A minibinder against Immunity protein 22

The target was Immunity protein 22 from Bacillales: MEKKGYVSMFIGDVSSFEELESYVMQSYTEDGDWVNSQFEKDFSIEYYDEDFLEVEFYNEPSNDLRVILKGFSYDEKIIPGFIGICGEYLDQEVNSVILLYNFAYDGTVKETNRFRFLGALPYM

The starting design was a minibinder of 63 residues: PTWTRGIDPDGNPVYMREIVSDGRRNAVIVVDSGNLRYFIVDIDEPERAGSDEHRDRLDLFLR

The site centred on a target strand whose Val55 and Phe57 paired, backbone to backbone, with the binder's fourth strand. Around it lay the target's helical Phe17 and Glu21, an acidic loop bearing Glu50 and Asp51, and a loop running through Gly71 and Ser73. All structures were modelled, and all effects on binding were predicted rather than measured. Each variant was built on the incumbent, the best binder so far, and its replacements were kept only if it ranked higher.

With threonine in place of His54, in the binder's first helix, predicted binding was about level with the start. Threonine kept the hydrogen bond to target Glu54 but no longer packed against it, suggesting that this packing mattered little.

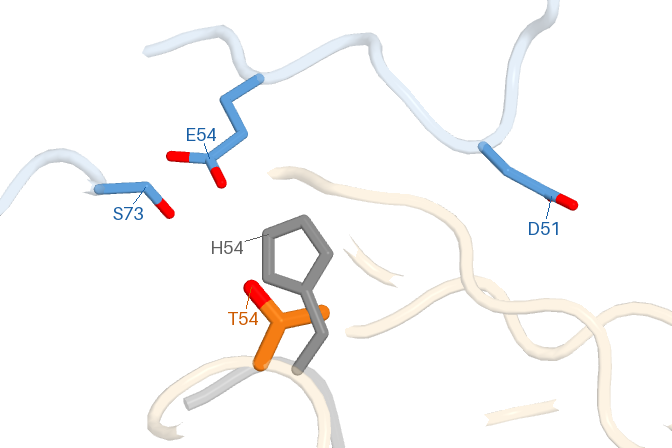
Threonine in place of His54 near target Glu54 and Ser73, with the old side chain gray, the new one orange and target residues blue. These views use one predicted model apiece and draw its polar contacts as dashes; the text goes by what most predictions agree on, which may be fewer bonds.

Glutamate in place of Leu36 and isoleucine in place of Phe39 likely weakened binding greatly, according to the model. No reliable pose emerged. On the fourth strand, Leu36 had rested against target Phe17, while Phe39 only grazed the target. A charge beside that aromatic ring was a plausible cause, though neither replacement was tested alone.

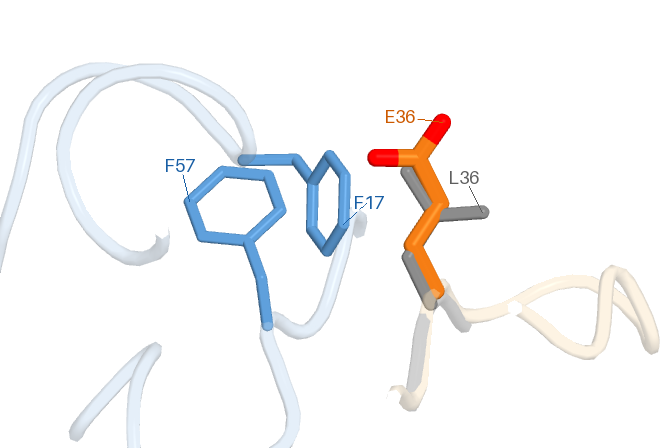
Glutamate in place of Leu36, with target Phe17 and Phe57.

The variant with glutamate in place of Arg37 and isoleucine in place of Val41 was predicted to lower affinity, and its pose was uncertain. Val41 had scarcely reached the target, whereas Arg37, on the same strand, had lain against target Glu56, Gly71 and Phe72. A carboxylate there may have been repelled by Glu56.

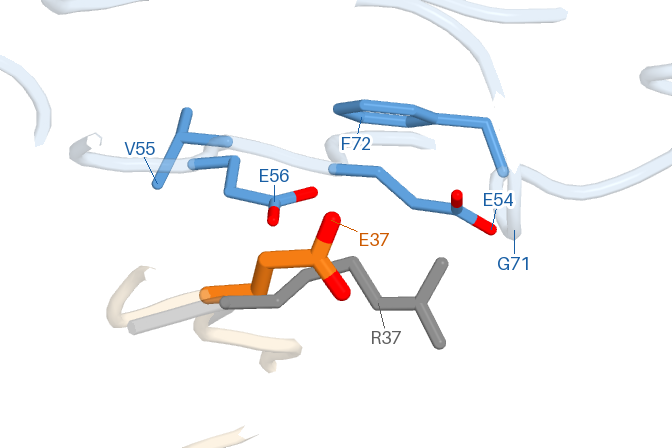
Glutamate in place of Arg37, laid onto the earlier pose beside target Glu56, Gly71 and Phe72.

The binder with methionine in place of Arg37 fell far below the incumbent in predicted binding, and could not be placed with confidence. Methionine offered length, but neither a positive charge nor a donor for arginine's hydrogen bond to the target's Gly71 backbone. Packing alone was apparently insufficient.

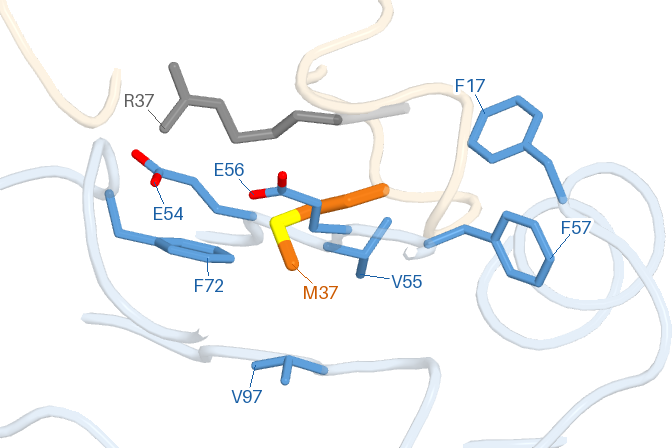
Methionine in place of Arg37, laid onto the earlier pose beside target Glu54, Glu56 and Phe72.

With lysine in place of Asn26, on the third strand, predicted binding rose sharply. Asparagine had hydrogen-bonded to target Glu50; lysine packed against that residue and formed salt bridges with both it and Asp51. A long, positive side chain seemed well suited to the acidic loop, and this variant became the incumbent.

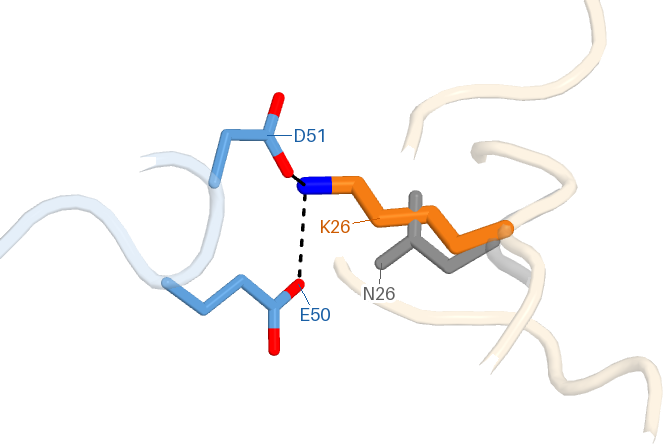
Lysine in place of Asn26, with target Glu50 and Asp51.

The model indicated that tryptophan in place of Gly34 likely diminished binding. The backbone hydrogen bond to target Asn59 survived, so the contacts did not explain the decline. This binder loop may have needed a conformation that glycine adopts more easily.

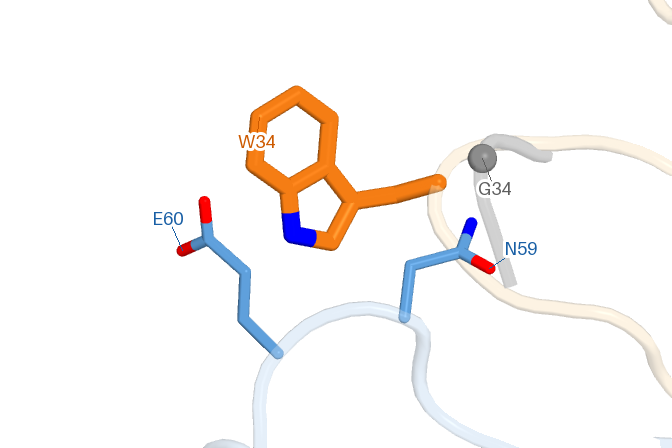
Tryptophan in place of Gly34, with target Asn59 and Glu60.

Aspartate in place of both Arg48 and Glu53 was predicted to leave affinity about unchanged. At loop position 48, salt bridges to target Asp49 and Asp51 gave way to glancing contact with Asp51 and Phe52, while helical position 53 lost its faint touch on target Ser73. The bridges may have been worth little, as is common where water competes for the charges.

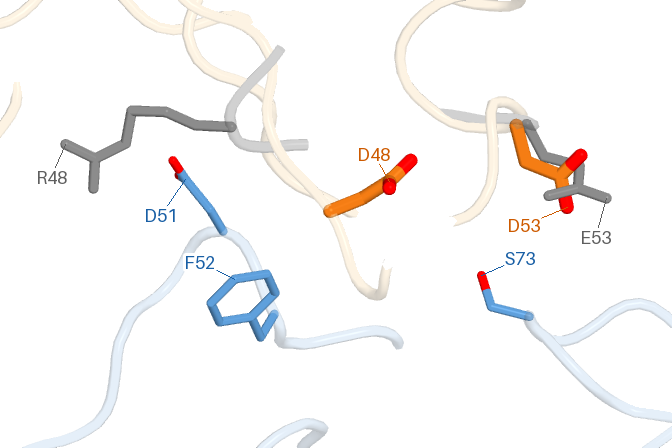
Aspartate in place of Arg48 and Glu53 near target Asp51, Phe52 and Ser73, with the old binder laid onto the new pose.

The binder with lysine in place of Arg37 roughly matched the incumbent in the predictions. Lysine still packed against target Glu56 and hydrogen-bonded to the Gly71 backbone, although the Glu56 salt bridge, the bond to Lys70 and the packing against Gly71 and Phe72 were gone. Set beside the methionine result, this suggested that a positive hydrogen-bond donor was the main requirement.

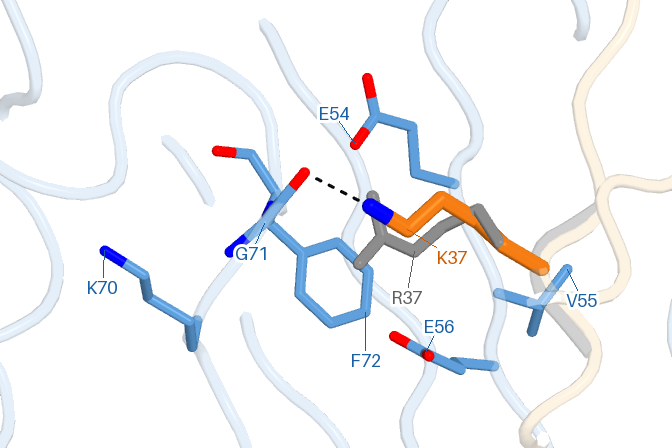
Lysine in place of Arg37, with target Glu56, Lys70, Gly71 and Phe72.

With histidine in place of Trp3 and tyrosine in place of His54, predicted binding went down. Loop position 3 lost only a marginal contact with target Glu21, and tyrosine preserved both the packing and the hydrogen bond to target Glu54. Neither set of contacts accounted for the loss.

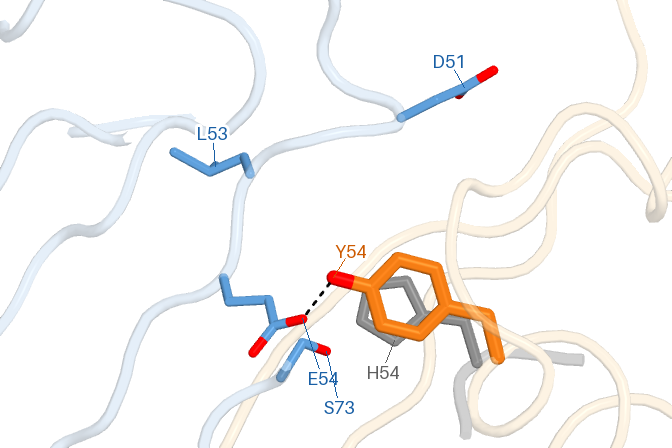
Tyrosine in place of His54, with target Glu54 and Ser73.

By the model's account, serine in place of Gly34 and threonine in place of Asn35 likely impaired binding severely. The original loop had hydrogen-bonded to target Asn59 through both residues, with Asn35 lying against target Glu56 and Tyr58. Losing glycine beside a newly branched residue may have distorted the loop, but there was no dependable pose to confirm this.

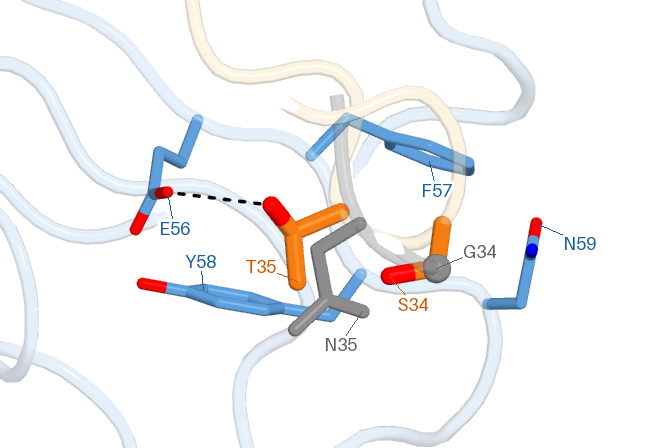
Serine in place of Gly34 and threonine in place of Asn35, with target Glu56, Tyr58 and Asn59.

The variant with threonine in place of Arg17, on the second strand, was computed to roughly preserve affinity. The salt bridge to target Glu21 disappeared. Elsewhere, binder Arg37 traded target Phe72 for a salt bridge with Glu54, and binder His54 traded packing against target Glu54 for a hydrogen bond to Ser73. Either the lost bridge was dispensable or these shifts offset it.

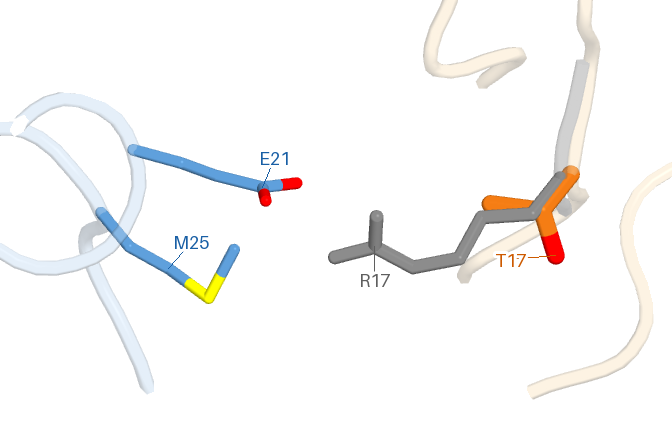
Threonine in place of Arg17, with target Glu21 and Met25.

The binder with tyrosine in place of Asn35 was predicted to underperform the incumbent. The ring still lay against target Glu56 and Tyr58, but the hydrogen bond to the Asn59 backbone was lost, and binder Arg37 came away from target Phe72. The small amide probably supplied a bonding geometry that tyrosine could not.

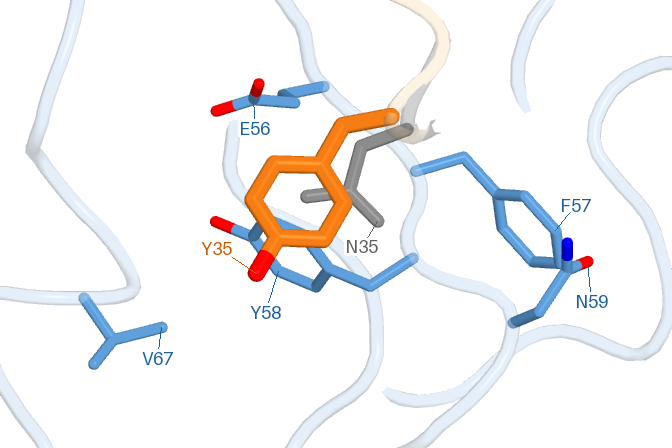
Tyrosine in place of Asn35, with target Glu56, Tyr58 and Asn59.

With leucine in place of Gly34 and tryptophan in place of Leu36, predicted binding dropped steeply. The contacts gave no reason: the backbone bonds held, tryptophan touched target Phe57 as well as Phe17, and binder Asn35 gained a hydrogen bond to target Glu56. Loop strain or crowding by the larger ring may have outweighed these additions.

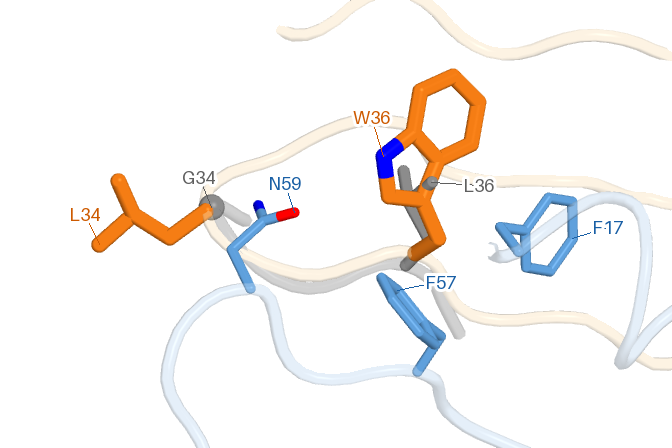
Leucine in place of Gly34 and tryptophan in place of Leu36, with target Phe17, Phe57 and Asn59.

Arginine in place of Ser21 and methionine in place of Tyr38 likely enhanced binding, according to the model. On the second strand, serine's hydrogen bond to target Glu50 became a salt bridge with packing, and arginine also reached target Tyr28 and the Gln26 backbone. On the fourth, flexible methionine kept tyrosine's contacts with target Phe17, Glu21 and Val55 and added Met25. Among other shifts, binder Ile40 also met Met25, while binder Asp22 lost a backbone bond to Tyr28. Either replacement could have supplied the gain, and both passed into the new incumbent.

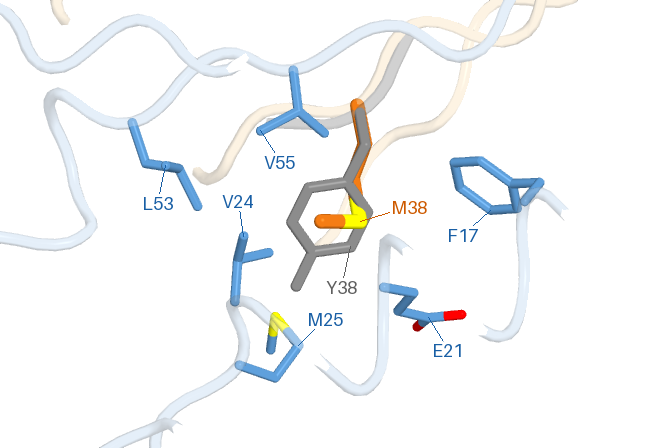
Methionine in place of Tyr38, with target Phe17, Glu21, Met25 and Val55.

Glutamate in place of Val20 was predicted to be about neutral for affinity. This second-strand valine had only brushed target Tyr28, and glutamate found no lasting partner, consistent with a position at the margin of the site.

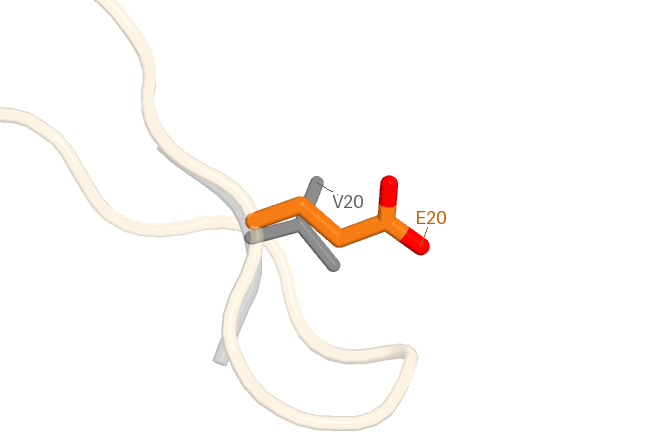
Glutamate in place of Val20, with no target residue near enough to be drawn.

The binder with valine in place of Met38 trailed the incumbent in predicted binding. Valine retained the backbone pairing and the contact with target Phe17, but its side chain lost Glu21, Met25 and Val55. It was probably too short to span this surface.

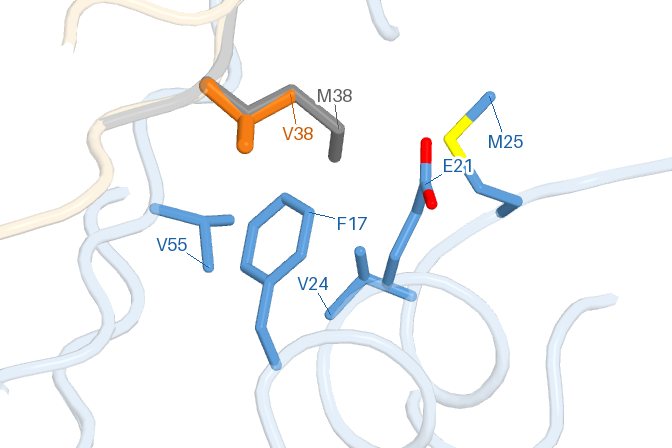
Valine in place of Met38, with target Phe17, Glu21, Met25 and Val55.

With lysine in place of Met38 and leucine in place of Gly50, predicted binding went up. Lysine gave up packing against target Met25 and Val55 but stayed against Phe17 and Glu21, taking over the Glu21 salt bridge from binder Arg17. In the binder loop, leucine kept glycine's backbone bond to target Tyr74 and settled among target Phe52, Ser73, Tyr74 and Tyr101. Charge pairing and burial of aromatic surface were both plausible contributors, and the replacements were kept together.

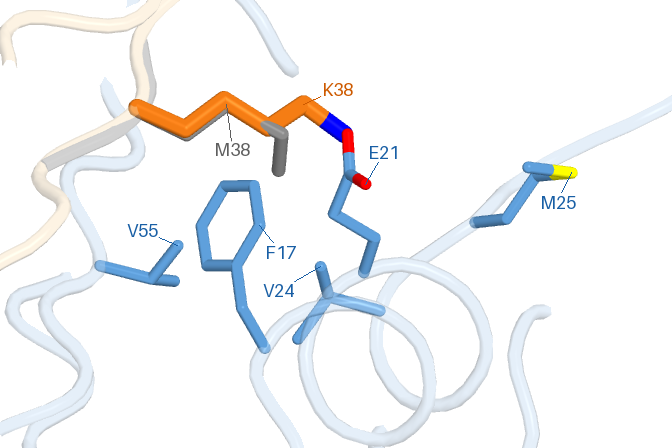
Lysine in place of Met38, with target Phe17, Glu21, Met25 and Val55.

This last variant was the best overall, ranking far above the start with a confidently predicted interface. It carried Arg21, Lys26, Lys38 and Leu50: PTWTRGIDPDGNPVYMREIVRDGRRKAVIVVDSGNLRKFIVDIDEPERALSDEHRDRLDLFLR

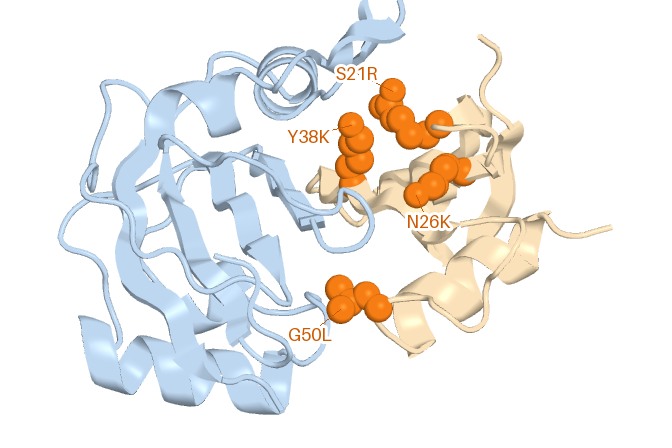
The final complex, with the target pale blue, the binder pale orange and side chains that differ from the start as orange spheres.

The predictions favored a binder that paired with target Val55 and Phe57 through positions 38 and 36 and presented long, positive side chains to the surrounding acids. Binder Lys26, facing the acidic loop and ultimately bridging to target Asp51, had the clearest individual support. Position 37 called for arginine or lysine beside target Glu56 and Gly71, and position 38 for a side chain long enough to reach both target Phe17 and Glu21. Binder Arg21 near target Glu50, and binder Leu50 against the aromatic patch, were each favored as part of a pair.

The predictions also favored retaining binder Gly34, Asn35 and Leu36. They weighed against bulk at 34 or 35, methionine at 37 and valine at 38, and, on the evidence of paired replacements only, against glutamate at 36 or 37 and tryptophan at 36.